# Nanobody design against an Actinomadura anti-sigma factor antagonist

The target, an anti-sigma factor antagonist from Actinomadura (possibly one domain of it): MTSADRPAPPTGLSRERRPGATVVALRGELDMATAPALREALRIALRDPGALVVIDLADVTFCDASGLALLVGTRRRTEREGAAVVLAAPRPHLARLLEISGLDRYFSVHRTVEAAGLAGPGGGSAAA

The starting nanobody, numbered sequentially along its chain: EVQLVESGGGLVQAGGSLRLSCVASGITGDIIYMAWYRQPPGNERDWVATIVGEYTEYADSVKGRFTVSRDNAKNTLYLQMNSLEPEDTATYYCWDEDFDIWGQGTLVTVSS

Here is the predicted structure of the unmutated complex.
């Protein structure tokens, strides 16, 4: 094994607290292999989340059914703590998955993190 | 609190069919996502199928033969298994991502 082959960008997350919102940016692949570590990381990052959590999906490069399940579980756990969860900036593949799964009616989905933060829970540009 | 109970396993001839059930208790609201796994004798658990909302995915080895569905009024996930092969012999488990819990499993034996 050599370093001549560049590895794929690591899957992970970063968190930014803002007034009235927590923004969590996910990156890389959301699938069966990555979901367990991401689920734990999200649980930690979203302790005491304030009133609104924005999940920024701009750097998510792949998502399958396990990735969708991760997003649903995150919303359910976070809402039990009294915070709304919205999605922002899904790439076309993930946007299509949200549509065919019907989850675009379950989530509020916004084109940008800024729009998501202004719209608040349950509102905004996403279809029901 | 949340518990999963699988049933419907048994002995079946190759080419036959079975329908497995996974009943979830202690859940509030609808089942949005769940998965089926199986553990062949002496081997590790393998993923079989996942349902999330209206979206389903299947392992290549079962695609076209197995179908997941659910009945939210009964908090039950189903796995319809058709055209069974001896290689499908395993204990089948359902798994809930939200609570990271497993059922006790139901044994399926496919004889040739």
């Amino acid at each position: 094994m050599t370093s001549a082959d560049r590895p794929a960008p690591p899957t992970g997350l970063s968190r930014e607290r803002r007034p009235g919102a927590t923004v969590v940016a996910l990156r890389g692949e959301l699938d069966m292999a990555t979901a367990p570590a991401l689920r734990e990381a999200l649980r930690i990052a979203l302790r005491d989340p304030g009133a609104l959590v924005v999940i920024d999906l701009a750097d998510v490069t792949f998502c399958d059914a396990s990735g969708l399940a991760l997003l649903v579980g995150t919303r359910r756990r976070t809402e039990r703590e009294g915070a709304a969860v919205v999605l922002a900036a899904p790439r076309p593949h993930l946007a299509r998955l949200l549509e065919i799964s019907g989850l675009d009616r379950y989530f509020s989905v916004h084109r940008t993190v800024e729009a998501a933060g202004l719209a608040g829970p349950g509102g905004g540009s996403a279809a029901a | 609190e949340v518990q999963l109970v699988e049933s419907g396993g048994g002995l079946v001839q190759a080419g036959g069919s079975l329908r497995l059930s996974c009943v979830a208790s202690g859940i509030t609201g609808d089942i949005i996502y769940m998965a089926w796994y199986r553990q062949p004798p002496g081997n590790e658990r393998d993923w079989v199928a996942t349902i999330v909302g209206e979206y389903t995915e299947y392992a290549d080895s079962v695609k076209g033969r197995f179908t997941v569905s659910r009945d939210n009024a009964k908090n039950t996930l189903y796995l319809q298994m058709n055209s069974l092969e001896p290689e499908d012999t395993a204990t089948y488990y359902c798994w809930d991502e939200d609570f990271d819990i497993w059922g006790q499993g139901t044994l399926v034996t496919v004889s040739s």

Every structure and binding outcome here comes from prediction, and none is measured.

## The CDR1 loop

The binder's Ile31 makes no steady contact with the target. How does Ile31Leu compare with the reference, the best design so far and for now the starting sequence?

Prediction: The swap is neutral. Leucine makes no steady contact either, and like every variant that fails to improve on the reference, this one is set aside.

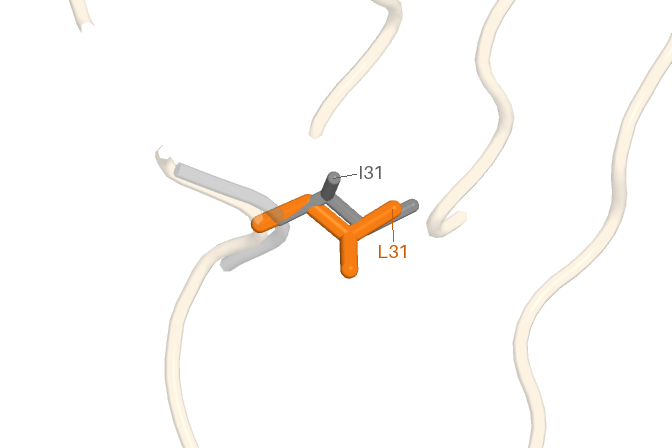
Ile31Leu, with no target residue close enough to draw; close-ups show the old side chain in gray, the new one in orange and target residues in blue. Here and below, any dashes link polar atoms that lie close in one sampled model; the text follows the consensus of the predictions, so the two can differ.

Next door, the binder's Asp30 grazes the target's Arg76. What happens with Asp30Ser?

Prediction: Binding is predicted to stay about the same. Serine grazes Arg76 too, so the negative charge seems to contribute little.

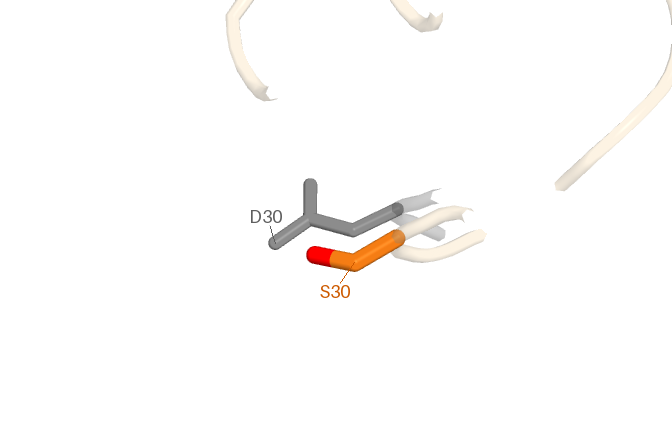
Asp30Ser, with no target residue near enough to show.

## Contacts of CDR2 and CDR3

Tyr55 in CDR2 rests against the target's Ala65, Leu97, Ile100 and Ser101. What does Tyr55Val do?

Prediction: It is predicted to diminish binding. Valine keeps only the Ser101 contact. Although hydrophobic, it is probably too short to cover the largely nonpolar patch that the ring spans.

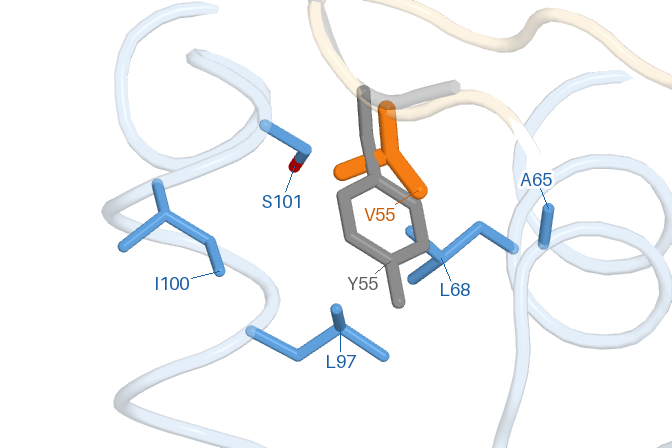
Tyr55Val beside the target's Ala65, Leu68, Leu97, Ile100 and Ser101.

Glu97 in CDR3 lies against the target's Arg39 and Ala69, forming a salt bridge with the arginine. How does Glu97Gln fare?

Prediction: This variant is neutral. Glutamine keeps Ala69 and loses Arg39, suggesting that the salt bridge is dispensable when a similar polar side chain takes its place.

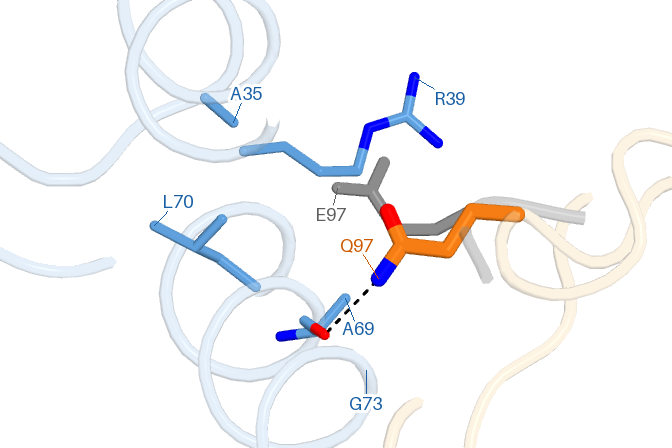
Glu97Gln near the target's Arg39, Ala69, Leu70 and Gly73.

The binder's Glu57 touches the target's Asp64 and Ala65, sitting near the like charge of the first and hydrogen bonding to the backbone of the second. What follows from Glu57Leu?

Prediction: The swap is strongly deleterious, and no reliable complex emerges. Leucine removes the like charge but cannot accept the hydrogen bond, which may matter more at the start of this target helix.

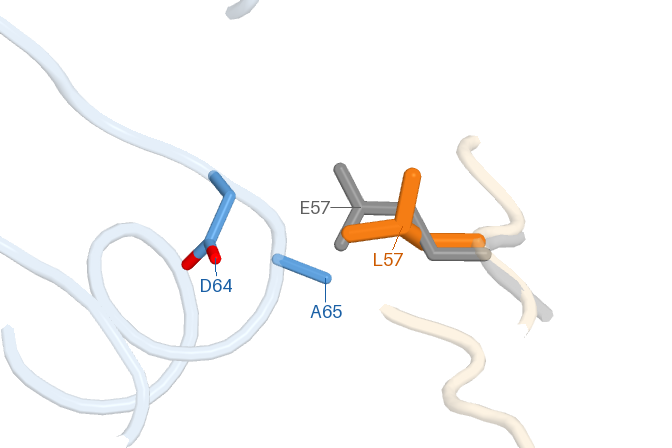
Glu57Leu with the target's Asp64 and Ala65.

## CDR1 and the helix face

The binder's Thr28 has no lasting contact with the target. What is the effect of Thr28Ile?

Prediction: It is predicted to be neutral. Isoleucine also finds no partner, so its extra nonpolar surface apparently goes unused.

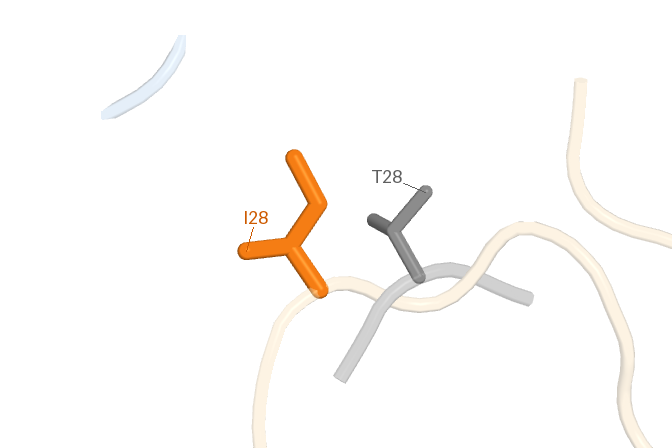
Thr28Ile, with no target residue in drawing range.

The binder's Asp30 only brushes the target's Arg76. What about Asp30Asn, which keeps the shape and drops the charge?

Prediction: Modelled binding hardly moves. Asparagine brushes Arg76 as serine does, further evidence that this position needs no charge.

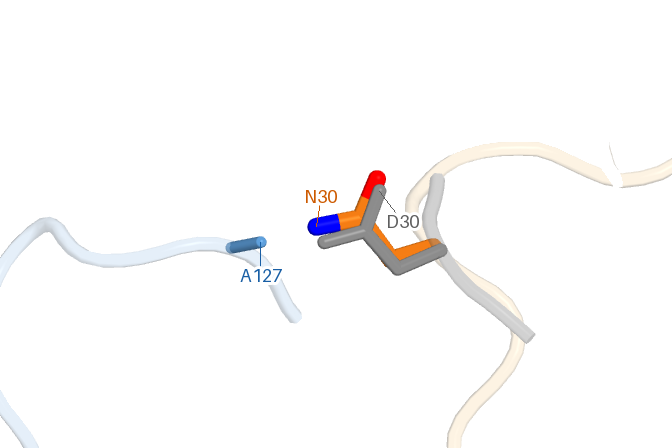
Asp30Asn with the target's Ala127.

The binder's Tyr33 lies across Ala69, Val72 and Gly73 on a target helix. Where does Tyr33Phe leave us?

Prediction: The change is neutral. Phenylalanine retains only Ala69, so neither the hydroxyl nor the other contacts appear to add much.

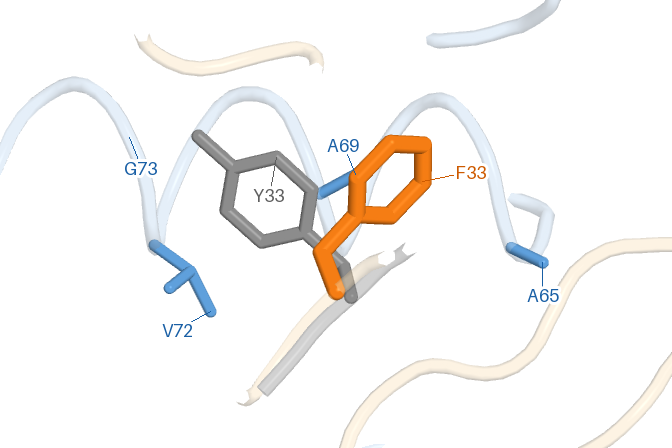
Tyr33Phe facing the target's Ala65, Ala69, Val72 and Gly73.

## Around the target's arginines and nonpolar patch

The binder's Glu97 pairs with the target's Arg39 and touches Ala69. What does the charge reversal Glu97Arg bring?

Prediction: It is predicted to diminish binding sharply, leaving no trustworthy pose. Whereas glutamine merely removes an attraction, arginine probably adds repulsion from Arg39, along with extra bulk.

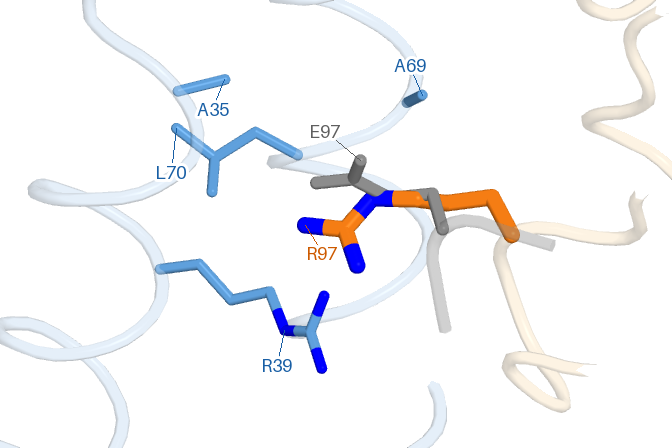
Glu97Arg near the target's Ala35, Arg39, Ala69 and Leu70.

The binder's Tyr55 covers the target's Ala65, Leu97, Ile100 and Ser101. How does Tyr55Glu compare?

Prediction: This swap is severely deleterious, with no dependable binding mode. Glutamate gives up the ring, as valine does, and also brings a charge to a nonpolar surface, which likely explains the greater damage.

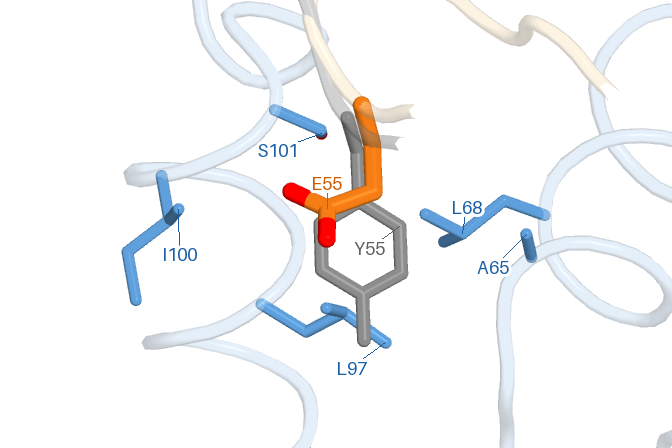
Tyr55Glu among the target's Ala65, Leu68, Leu97, Ile100 and Ser101.

The binder's Tyr33 contacts the target's Ala69, Val72 and Gly73. What if Tyr33Gly removes the side chain altogether?

Prediction: The swap is predicted to boost binding, and this variant becomes the reference. Glycine has no steady target contact, but others appear. The binder's Asp30 makes a backbone hydrogen bond with the target's Arg76, its Trp95 meets Arg39, and its Glu97 reaches Leu70. An aromatic ring here, whether tyrosine or phenylalanine, may keep the neighboring loops from settling against the helix.

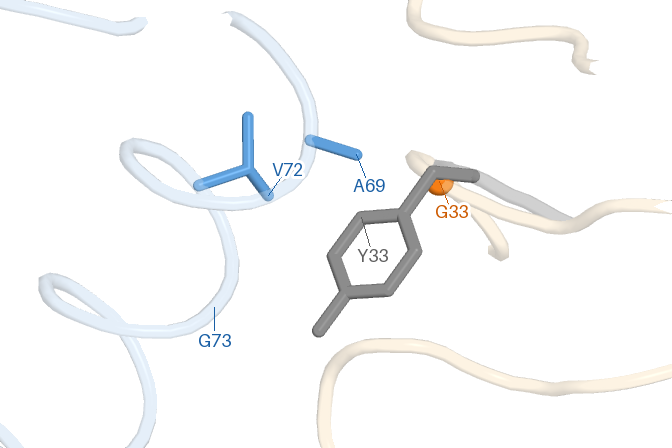
Tyr33Gly opposite the target's Ala69, Val72 and Gly73.

The binder's Glu97 now has a salt bridge to the target's Arg39, contacts with Ala69 and Leu70, and a backbone hydrogen bond with Arg77. What does the shorter acid of Glu97Asp do?

Prediction: It is neutral, so glutamate stays. Aspartate keeps the Arg39, Ala69 and Arg77 interactions, loses Leu70 and adds a salt bridge to Arg77. The gain and loss may roughly cancel.

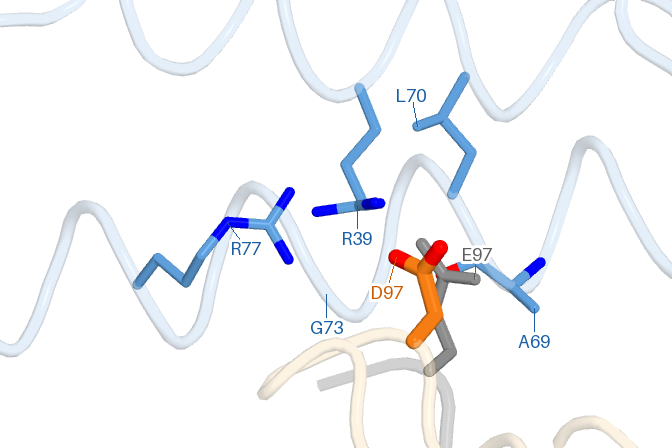
Glu97Asp with the target's Arg39, Ala69, Leu70, Gly73 and Arg77.

Val52 in CDR2 nestles against the target's Ala65, Leu68 and Ala69. What comes of Val52Asp?

Prediction: Binding is predicted to diminish greatly, and the binder cannot be placed with confidence. A carboxylate among these nonpolar side chains would probably shed water without gaining a partner.

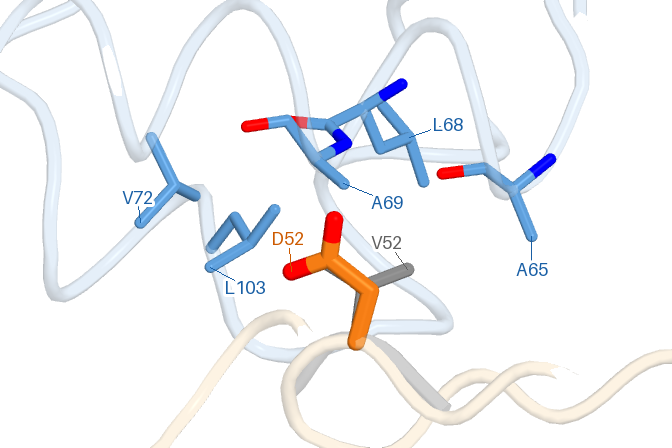
Val52Asp overlaid on the reference pose, with the target's Ala65, Leu68, Ala69, Val72 and Leu103.

## CDR1 and its neighboring loops

The binder's Ile31 still has no steady target contact. How does Ile31Leu fare with glycine at position 33?

Prediction: This time it is beneficial, and the variant becomes the reference. Leucine only skims the target's Arg76, too little to explain the gain. Since the same swap is neutral alongside Tyr33, Gly33 may let the loop adopt a shape that suits leucine.

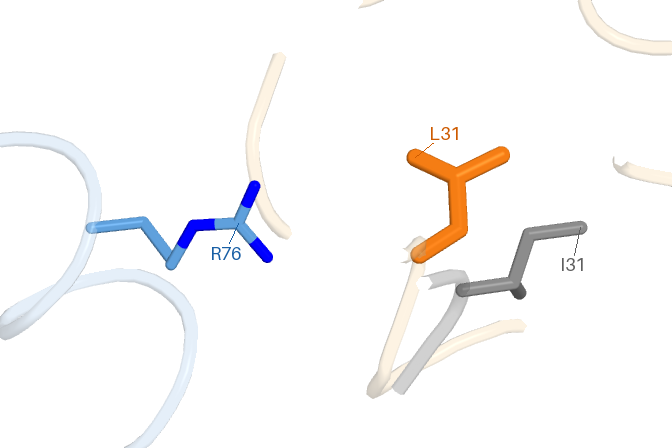
Ile31Leu near the target's Arg76.

The binder's Glu97 now forms salt bridges with the target's Arg39 and Arg77, makes a backbone hydrogen bond with Arg77, and touches Ala69 and Leu70. What happens with Glu97Met?

Prediction: The swap is highly deleterious, yielding no convincing complex. Glutamine is tolerated in the starting design, so lost charge may not be the whole reason. Methionine also lacks a strong hydrogen-bonding group to offer the arginines.

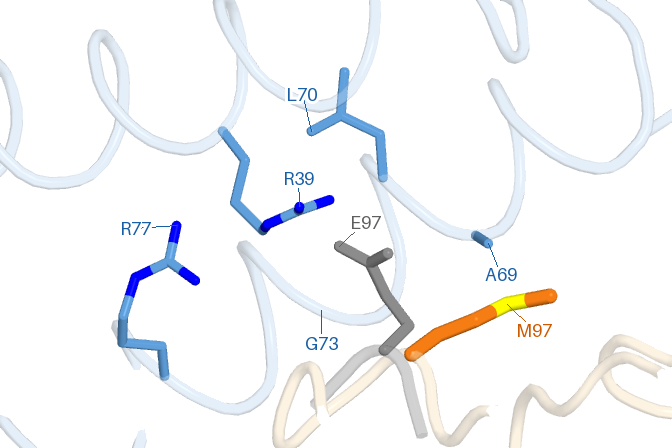
Glu97Met beside the target's Arg39, Ala69, Leu70, Gly73 and Arg77.

Trp95 in CDR3 leans on the target's Arg39. What is the result of Trp95Tyr?

Prediction: It is predicted to diminish binding. Tyrosine scarcely reaches Arg39, and the binder's Asp98 loses a backbone hydrogen bond with the target's Arg77. Tryptophan's broader ring may support both the arginine and the shape of CDR3.

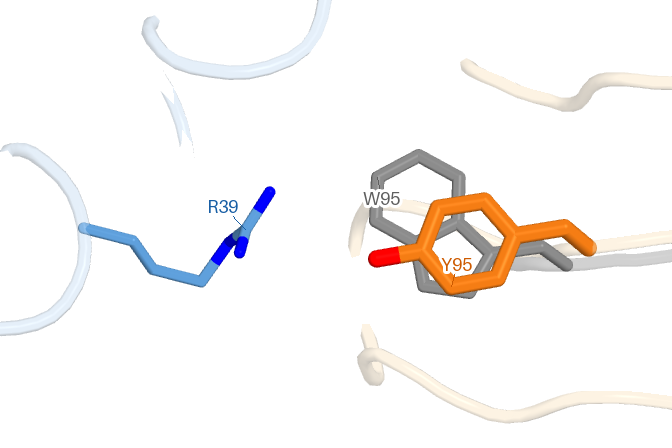
Trp95Tyr with the target's Arg39.

Thr50 in CDR2 sits against the target's Ala65. How does the longer side chain of Thr50Met do?

Prediction: The variant is deleterious. Methionine keeps Ala65 and adds Ser66, but the binder's Trp95 loses its packing against the target's Arg39, and its Glu97 loses Leu70. Both contacts arrived with Gly33, so the added bulk may push the surfaces apart again.

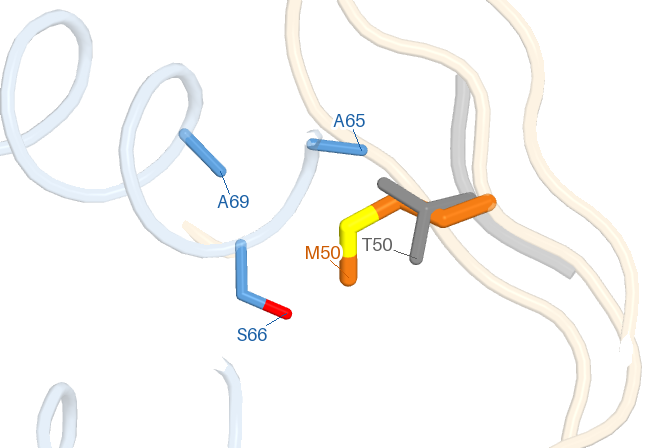
Thr50Met near the target's Ala65, Ser66 and Ala69.

Gly29 in CDR1 makes no steady contact with the target. What does Gly29Leu do?

Prediction: It is predicted to boost binding greatly, and this variant becomes the reference. Leu29 has no steady contact itself, but the binder's Leu31 now packs against the target's Leu103 and Tyr106, and its Glu97 gains a backbone hydrogen bond with Arg39. Meanwhile, the binder's Ile32 leaves the target's Val72 and Tyr106, and its Asp30 loses the backbone bond with Arg76. Replacing a flexible glycine probably reshapes CDR1, turning Leu31 toward a hydrophobic surface.

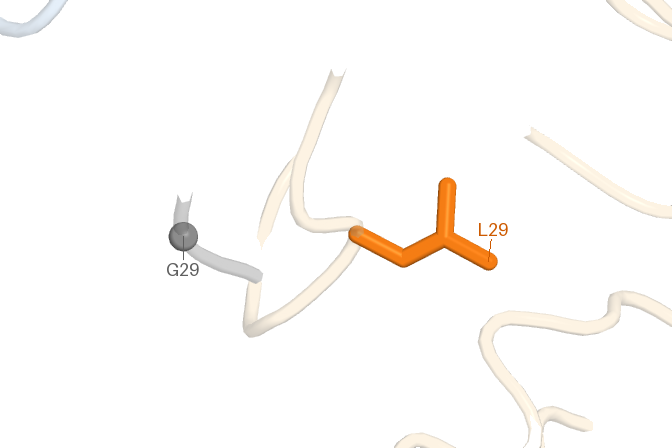
Gly29Leu, with the earlier binder overlaid on the variant's pose and no target residue close enough to draw.

## What this target wants

The best design carries Gly29Leu/Ile31Leu/Tyr33Gly. It is predicted to bind far better than the starting nanobody, with a confidently modelled interface.

Its sequence: EVQLVESGGGLVQAGGSLRLSCVASGITLDLIGMAWYRQPPGNERDWVATIVGEYTEYADSVKGRFTVSRDNAKNTLYLQMNSLEPEDTATYYCWDEDFDIWGQGTLVTVSS

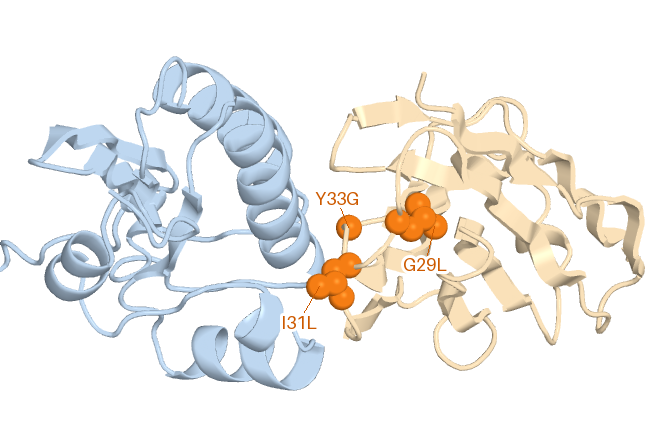
The whole final complex, with the target in pale blue, the binder in pale orange and side chains that differ from the start as orange spheres.

In CDR2, the predictions favor a large aromatic residue at 55 over the target's Leu97 and Ile100, a compact nonpolar one at 52 against Ala65, Leu68 and Ala69, and a small one at 50. They also favor Glu57, with its hydrogen bond to the Ala65 backbone, despite the target's nearby Asp64. Two untested positions add modelled contacts: the binder's Glu54 pairs backbone to backbone with the target's Ser101, and its framework Trp47 rests on Met32.

In CDR3, they favor tryptophan at 95 and an acidic or similarly polar residue at 97, facing the target's Arg39 and Arg77. The binder's Asp98, also untested, forms salt bridges with Arg76 and Arg80.

In CDR1, they favor glycine at 33, leucine at 29, and leucine at 31 against the target's Leu103 and Tyr106, with the gains apparently coming through loop shape and fit. Positions 28 and 30 tolerate the swaps tried in the starting design.

The predictions argue against acids at binder positions 52 and 55, arginine or methionine at 97, leucine at 57, extra bulk at 50, and smaller side chains at 55 and 95.